# A nanobody against a peptidase S24/S26 domain

The surface covered by this nanobody was a patch of β-strands, edged by loops and a short helical stretch, on a peptidase S24/S26A/S26B/S26C domain-containing protein from Pseudomonadota. Small and branched hydrophobic side chains lay along the strands, with charged residues nearby. All structures and binding effects described here were computed, and none was measured in an experiment.

Target sequence: MTEGCAANEPYALRVMGDSMEPEFPDGIVIIVEPGGVLQSGSYVVAMHEGQHIFRQLVIEEGERWLLCPLKEGYPTLEISGSSAIKGVVVQKAGRRRADRKHYY

Starting nanobody (VHH, 119 residues): EVQLVESGGGLVKPGGSLRLSCAASGFTASTRDMFWFRQAPGKEREFVSAIFTDGDTAYADSVKGRFTISRDNAKNSLYLQMNSLRAEDTAVYYCVTQEESKPYHPAYWGQGTLVTVSS

In silico complex, binder last:
Amino acid sequence: MTEGCAANEPYALRVMGDSMEPEFPDGIVIIVEPGGVLQSGSYVVAMHEGQHIFRQLVIEEGERWLLCPLKEGYPTLEISGSSAIKGVVVQKAGRRRADRKHYY
Amino acid sequence: EVQLVESGGGLVKPGGSLRLSCAASGFTASTRDMFWFRQAPGKEREFVSAIFTDGDTAYADSVKGRFTISRDNAKNSLYLQMNSLRAEDTAVYYCVTQEESKPYHPAYWGQGTLVTVSS
Repeated sequence: MTEGCAANEPYALRVMGDSMEPEFPDGIVIIVEPGGVLQSGSYVVAMHEGQHIFRQLVIEEGERWLLCPLKEGYPTLEISGSSAIKGVVVQKAGRRRADRKHYY
Repeated sequence: EVQLVESGGGLVKPGGSLRLSCAASGFTASTRDMFWFRQAPGKEREFVSAIFTDGDTAYADSVKGRFTISRDNAKNSLYLQMNSLRAEDTAVYYCVTQEESKPYHPAYWGQGTLVTVSS
């Protein structure tokens, strides 16, 4: 594994599932920065119980770190801290034909 | 070992076109998601386009309608057709892939090819 060359490089993922709807619909592409700045409200990819998950980070008093879905019906998960976070979402891009959007 | 070698960059006038190529070796291009990223002087790296193993594509809003990603499996190569080029497209363009089973782990990056759109 060539860790020293690309360990902190950004990467692109397709979102699977609807837990982050409506902001991140199923199939949308997210761009993740492993060294991105973490703060409460950040969208993150994290490792939880051996699985990679995509959630919104919420940091509550007492340094409680929560991984929150945007859609109801999915659990909020507590993590032990920043070491579980694999990167911060810095960009999203739609798939062909479904990627047109207006943020005006 | 995985290697990605970009070519096709150069100087072009606004409104012009270029086609970038990325020769892949050490893996079969059709078995991995492949991407174009770019970095303009003084700016952070920016996602440009993706082609996935199932053939779906994605584009950054700033390039959609102007850029087309494609893959030629017989030549084990990735392409980016860039039309209607603008000064803000000036950047080093990188061909990128990830390890097959590790989407959060180090991407393999080519050396980059410079595209300059004269203003």

Numbering is sequential along each chain and follows no antibody scheme. Residues belong to the binder unless identified as the target's.

In the starting model, framework residues F37, R45, F47 and W109 covered target E9, P10, I31, Q91 and A93. Among the complementarity-determining regions (CDRs), CDR1 placed F35 on target A12, CDR2 met target R14, V29 and R95, and CDR3 reached target A6, A7, Y11 to L13, and H52. Each trial mutated the best design so far, called the parent, and was judged against it.

## The CDR3 loop and the edge of CDR2

Trial 1 made H105Y in CDR3, where the histidine had no steady contact with the target. Modelled in the complex, the variant was seemingly no different as a binder, and the parent was kept. The tyrosine found no lasting partner either, and the hydrogen bond from Q98 to the backbone of target A12 disappeared. A larger ring presumably offered little while it had nothing to rest against.

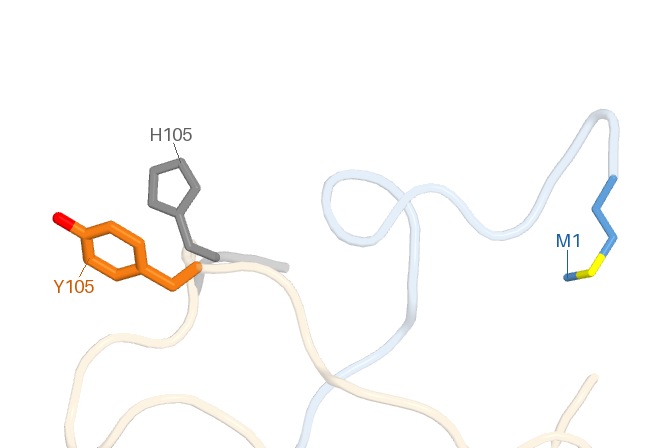
H105Y is shown with target M1, with the old side chain in gray, the new one in orange and the target in blue. Dashes in these pictures mark polar contacts in a single prediction; a bond that most other predictions lack is treated as absent in the text.

Trial 2 combined A58Q in CDR2 with A107G in CDR3. A58 had rested on target V29, while A107 had no consistent partner. When it came to this pair, predicted binding got worse, and neither mutation was kept. The variant could not be placed reliably on the target. A longer polar side chain might have disturbed the contact with valine, or glycine might have loosened the loop.

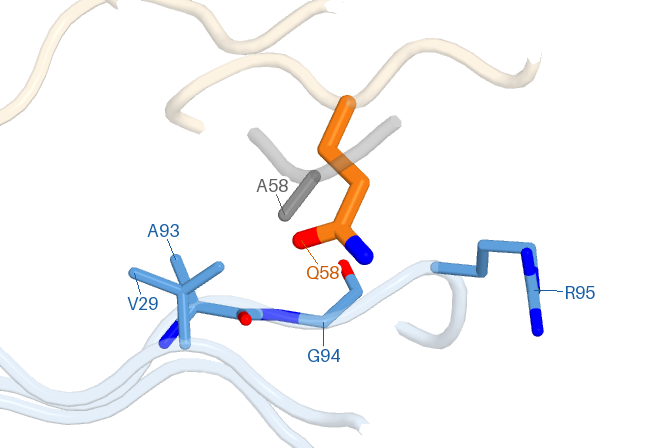
A58Q is shown with target V29, A93, G94 and R95.

Trial 3 made Q98T and P103G in CDR3. Q98 had hydrogen-bonded to the backbone of target A12, and P103 had leaned on target L13. Our model suggested that the pair hindered recognition of the target, so the parent stayed. No dependable binding geometry emerged. Replacing proline with glycine removes a hydrophobic ring and frees the backbone, a plausible cost, although the effects of the two mutations could not be separated.

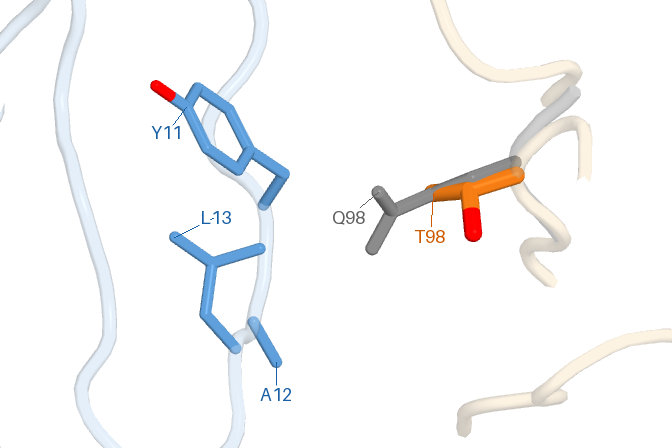
Q98T is shown with target Y11, A12 and L13, with the variant laid onto the parent's pose.

## CDR2 and the target strands

Trial 4 made D54T and D56T. Both aspartates had formed salt bridges with target R14, and D56 also paired with target R95. Introduced into the parent, these mutations produced a large loss in predicted binding and were discarded. The modelled complex was too uncertain to yield contacts. Threonine can hydrogen-bond but carries no charge, so the likely cost was the attraction between an acidic loop and the target's arginines.

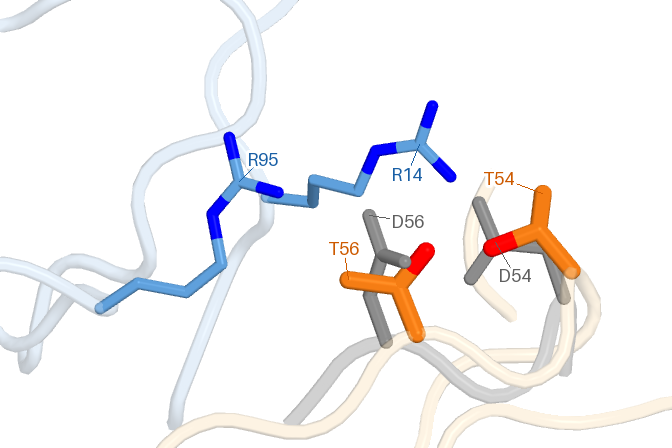
D54T and D56T are shown with target R14 and R95.

Trial 5 made A58Q alone, replacing the methyl group that lay against target V29. This variant was predicted to be a weaker binder than the parent and was set aside. Its position on the target was unresolved, but glutamine apparently suited this parent less well than alanine did. A58Q was therefore enough to cause a loss like that of trial 2, which left the effect of A107G unknown.

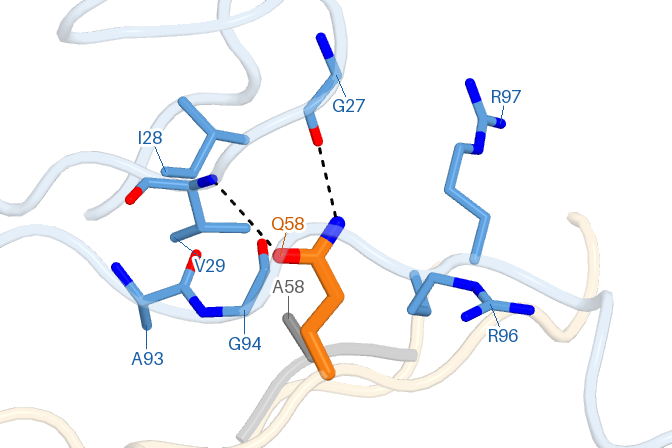
A58Q is shown among target residues including G27, V29, A93 and R96.

Trial 6 paired D54Y with Q98V, altering a salt-bridge partner of target R14 and a hydrogen-bond partner of target A12. The modelled variant seemed a far weaker binder and was not carried forward. It had no trustworthy pose. Tyrosine lacks the negative charge and valine lacks a polar side chain, so the loss of either interaction could have contributed.

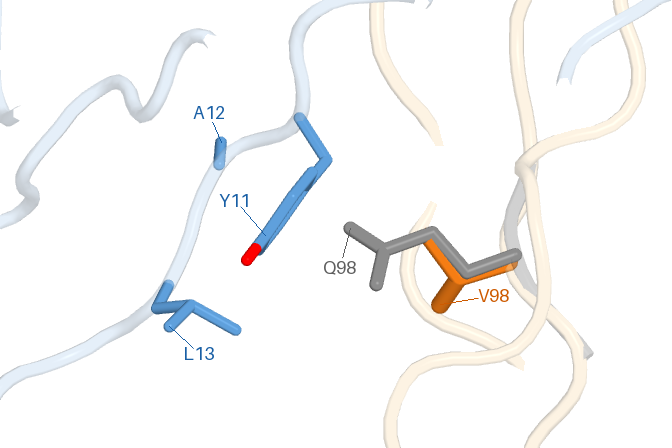
Q98V is shown with target Y11, A12 and L13, with the variant superposed on the parent's pose.

## CDR3 and the target's N-terminal region

Trial 7 made K102N and H105Y, at CDR3 positions that had no stable hold on the target. With this pair, computed binding stayed about where it was, and the parent remained. N102 stayed out of steady contact, while Y105 only grazed target C5. So slight a touch probably buried too little surface to matter.

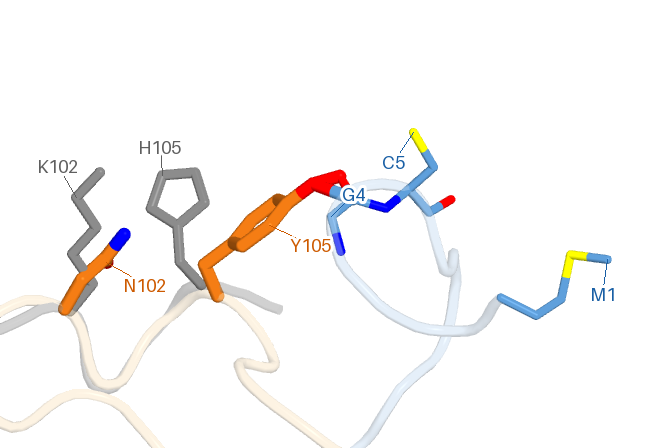
H105Y and K102N are shown with target M1, G4 and C5.

Trial 8 made Q98L and P103L, again changing the residues that met target A12 and L13. The model suggested that the leucines impaired recognition, and they were dropped. The complex was not predicted well enough to describe. Added hydrophobic bulk perhaps failed to make up for a lost side-chain hydrogen bond at 98, lost rigidity at 103, or both.

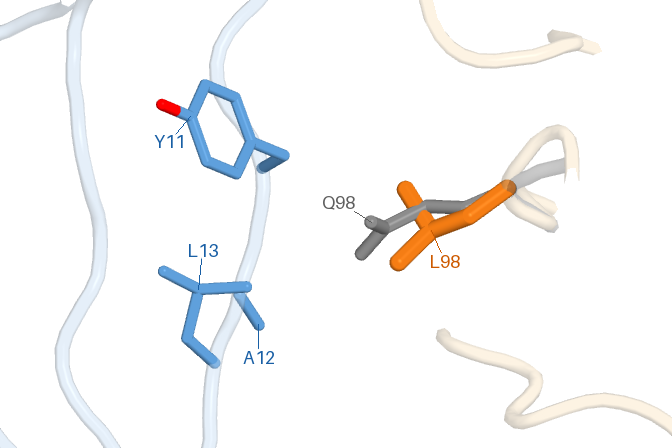
Q98L is shown with target Y11, A12 and L13, with the variant overlaid on the parent's pose.

Trial 9 combined H105Y with P106Y. H105 had lacked a steady partner, whereas P106 had sat against the helical target residues A6 and A7. Introduced into the parent, the two tyrosines produced a gain in predicted binding, and this variant became the new parent.

The binder shifted on the target. Y105 now nestled against target Y11, L13 and H52, and Y106 kept the contact with target A7. E100 gained a hydrogen bond to target H52, Y59 formed a backbone hydrogen bond with target G94, and F47 reached target V29. In exchange, Y104 left target Y11 and H52, and F37 left target P10.

A tyrosine ring is well suited to such aromatic and aliphatic neighbours. Because H105Y alone had been neutral, P106Y may have helped by repositioning the loop so that Y105 could reach them, although P106Y was never tested alone.

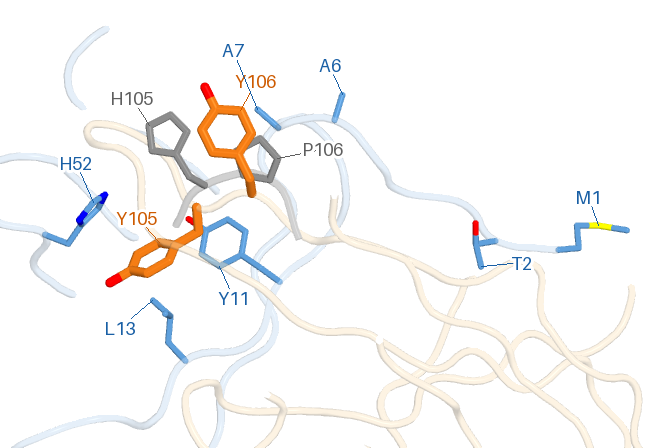
H105Y and P106Y are shown with target residues including A6, A7, Y11, L13 and H52.

Trial 10 made Q98V and A107R. Q98 still bonded to the backbone of target A12, and A107 lightly brushed target A6, E9 and P10. For this combination, predicted binding got worse, so the parent stood. V98 made no steady contact, while R107 lay against target Y11 in a shifted pose. F37 traded target I31 for P10, and the hydrogen bonds recently gained by Y59 and E100 vanished. The arginine's packing seemingly did not repay the lost polar interactions.

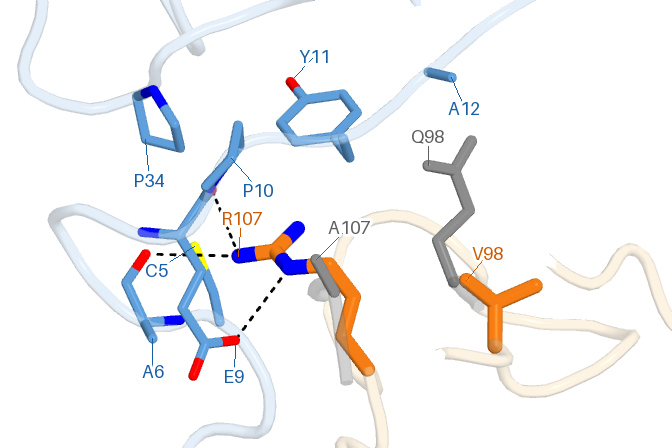
A107R and Q98V are shown with target residues including A6, E9, P10, Y11 and A12.

## The aromatic contacts and CDR1

Trial 11 made F52D and Y105V. F52 had covered target R14 and V29, and Y105 had lain against target Y11, L13 and H52. Our model suggested that these mutations severely hindered recognition, and they were rejected. No reliable arrangement of the complex was found. Removing both rings probably sacrificed much of their packing, and the placement of another acid near target R14 did not rescue the variant.

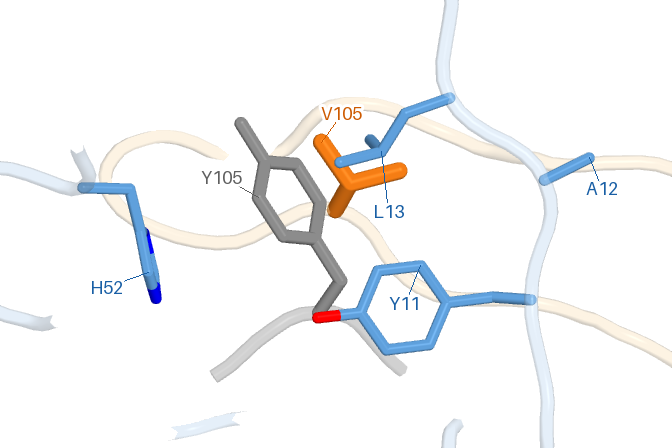
Y105V is shown with target Y11, A12, L13 and H52.

Trial 12 combined D33Y in CDR1 with the reversion Y106P. D33 had no regular contact, while Y106 had rested on target A7. Put into the parent, the pair produced a loss in computed binding and was not kept. Neither new residue held on to the target, and the pose moved. F47 and T57 lost their backbone hydrogen bonds with target Q91 and R96, respectively, while K64 came against the like-charged target R100. This fitted a role for Y106 in setting the pose, though D33Y could have shared the blame.

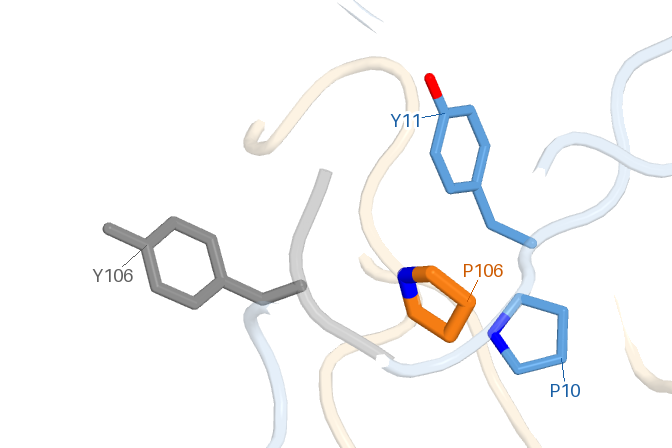
Y106P is shown with target P10 and Y11, with the parent laid onto the variant's pose.

Trial 13 made T31S at a CDR1 position with no persistent target contact. The variant was predicted to bind about as well as the parent, which was retained. Serine was likewise unengaged, and elsewhere Y59 lost its packing against target R96. Removing a methyl group outside the contact surface probably changed little of consequence.

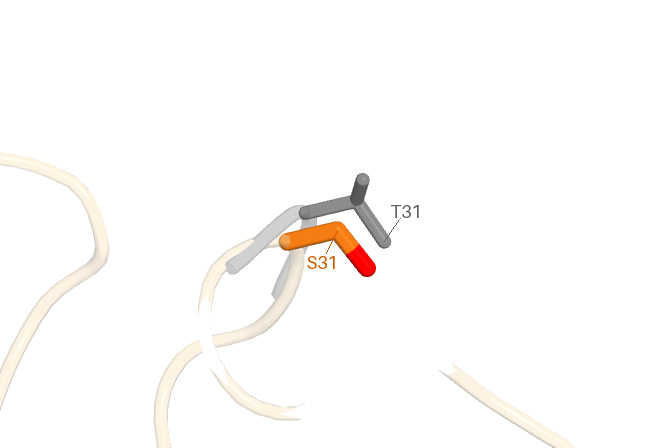
T31S is shown with no target residue near enough to be drawn.

Trial 14 made F35W and F52K. F35 had pressed on target A12, and F52 on target R14 and V29. Modelled with the target, this variant appeared a much weaker binder and was abandoned. Its docking was uncertain. Tryptophan might have crowded the strand, while lysine would have brought positive charge close to target R14. Both trials that replaced F52 with a charged residue fared very badly, but each included another mutation.

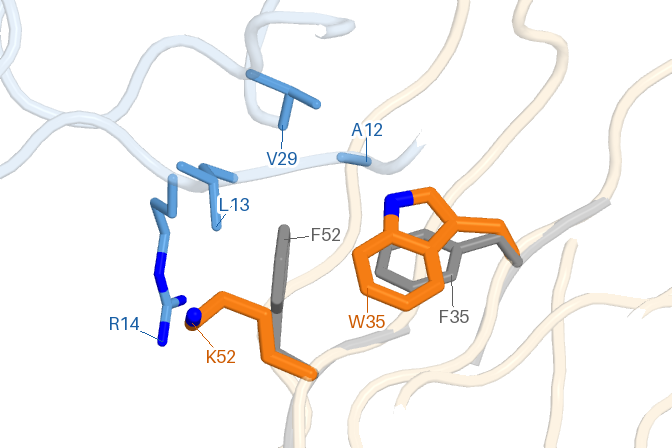
F52K and F35W are shown with target A12, L13, R14 and V29, with the variant laid onto the parent's pose.

## The flanks of CDR3 and CDR2

Trial 15 made A107G, removing a methyl group from a residue that only skimmed target A6, E9 and P10. When it came to this mutation, predicted binding got better, and the variant became the parent. G107 made only glancing contact with target E3, G4 and C5. F37 regained target P10, but R45, F47 and Y59 each lost a contact, and E44 approached the like-charged target E33. These contacts did not explain the gain, although glycine's backbone freedom may have eased the fit of the neighbouring tyrosines.

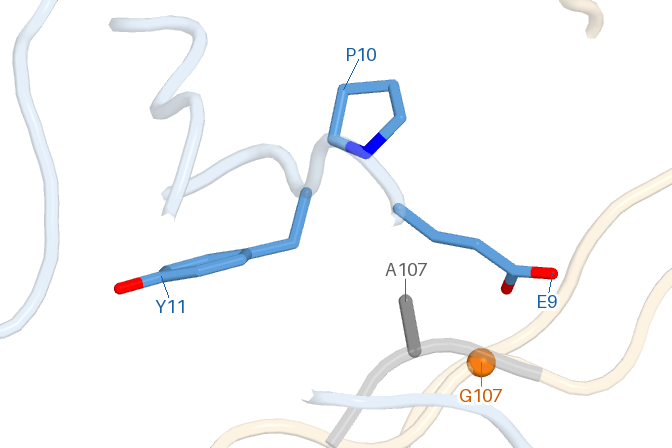
A107G is shown with target E9, P10 and Y11.

Trial 16 combined A58Q with Q98T. A58 had touched target V29, and Q98 had bonded to the backbone of target A12. This variant was predicted to be a stronger binder than the parent and replaced it.

In a shifted pose, Q58 hydrogen-bonded to the backbone of target G27. T98 preserved the bond to target A12 and added packing against target Y11, a double role that suits a side chain with both a hydroxyl and a methyl group. F35 and F47 gained target V29, F47 left target I31, F37 moved from target P10 to A12, and E44 drew away from target E33.

Both mutations had appeared in losing variants of the starting design. The remodelled CDR3 may have allowed a pose that accommodated them, or they may have depended on each other. Neither could be credited alone.

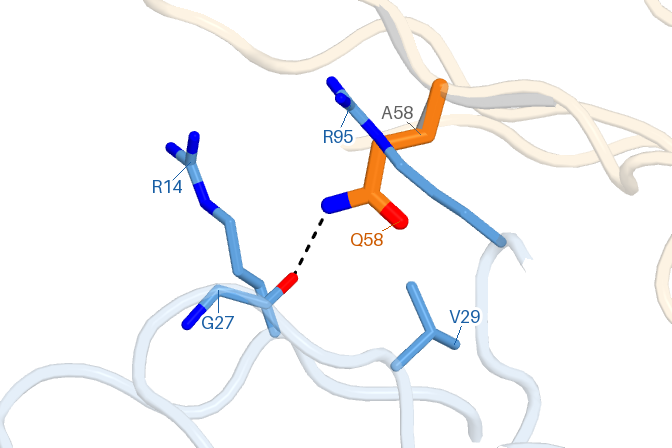
A58Q is shown with target R14, G27, V29 and R95, with the parent laid onto the variant's pose.

## The whole interface

The best design overall came from trial 16 and carried A58Q, Q98T, H105Y, P106Y and A107G. It was predicted to bind far better than the starting nanobody, and its interface was modelled with confidence.

Final sequence: EVQLVESGGGLVKPGGSLRLSCAASGFTASTRDMFWFRQAPGKEREFVSAIFTDGDTQYADSVKGRFTISRDNAKNSLYLQMNSLRAEDTAVYYCVTTEESKPYYYGYWGQGTLVTVSS

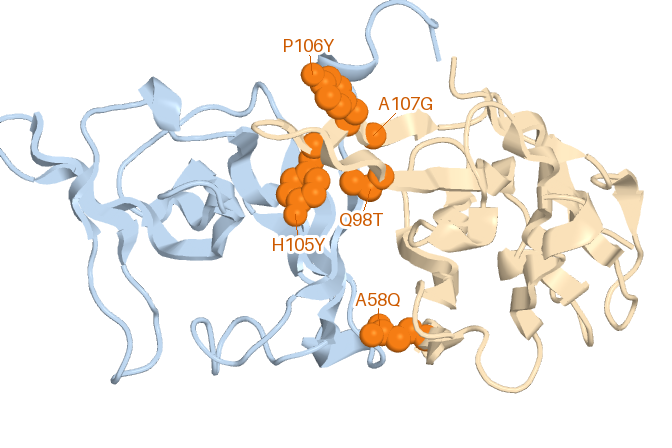
The whole final complex is shown with the target in pale blue, the binder in pale orange and the side chains that differ from the start as orange spheres.

The predictions favored an aromatic face, formed by F35, F37, F47 and F52, over target A12, V29, I31 and A93, together with acidic residues at 54 and 56 beside target R14. In CDR3 they favored tyrosine at 105 against target Y11, L13, V45 and H52, accompanied by tyrosine at 106 on target A6 and A7 and by glycine at 107. E100 and P103 also engaged target H52. Position 98 did best with a polar side chain able to bond to the backbone of target A12, while glutamine at 58 was favored only alongside T98 and the remodelled loop.

The changes to avoid, judging mostly from paired mutations, were neutralizing the CDR2 acids, putting a charge at 52, removing the rings at 105 or 106, replacing P103, and placing a purely hydrophobic side chain at 98.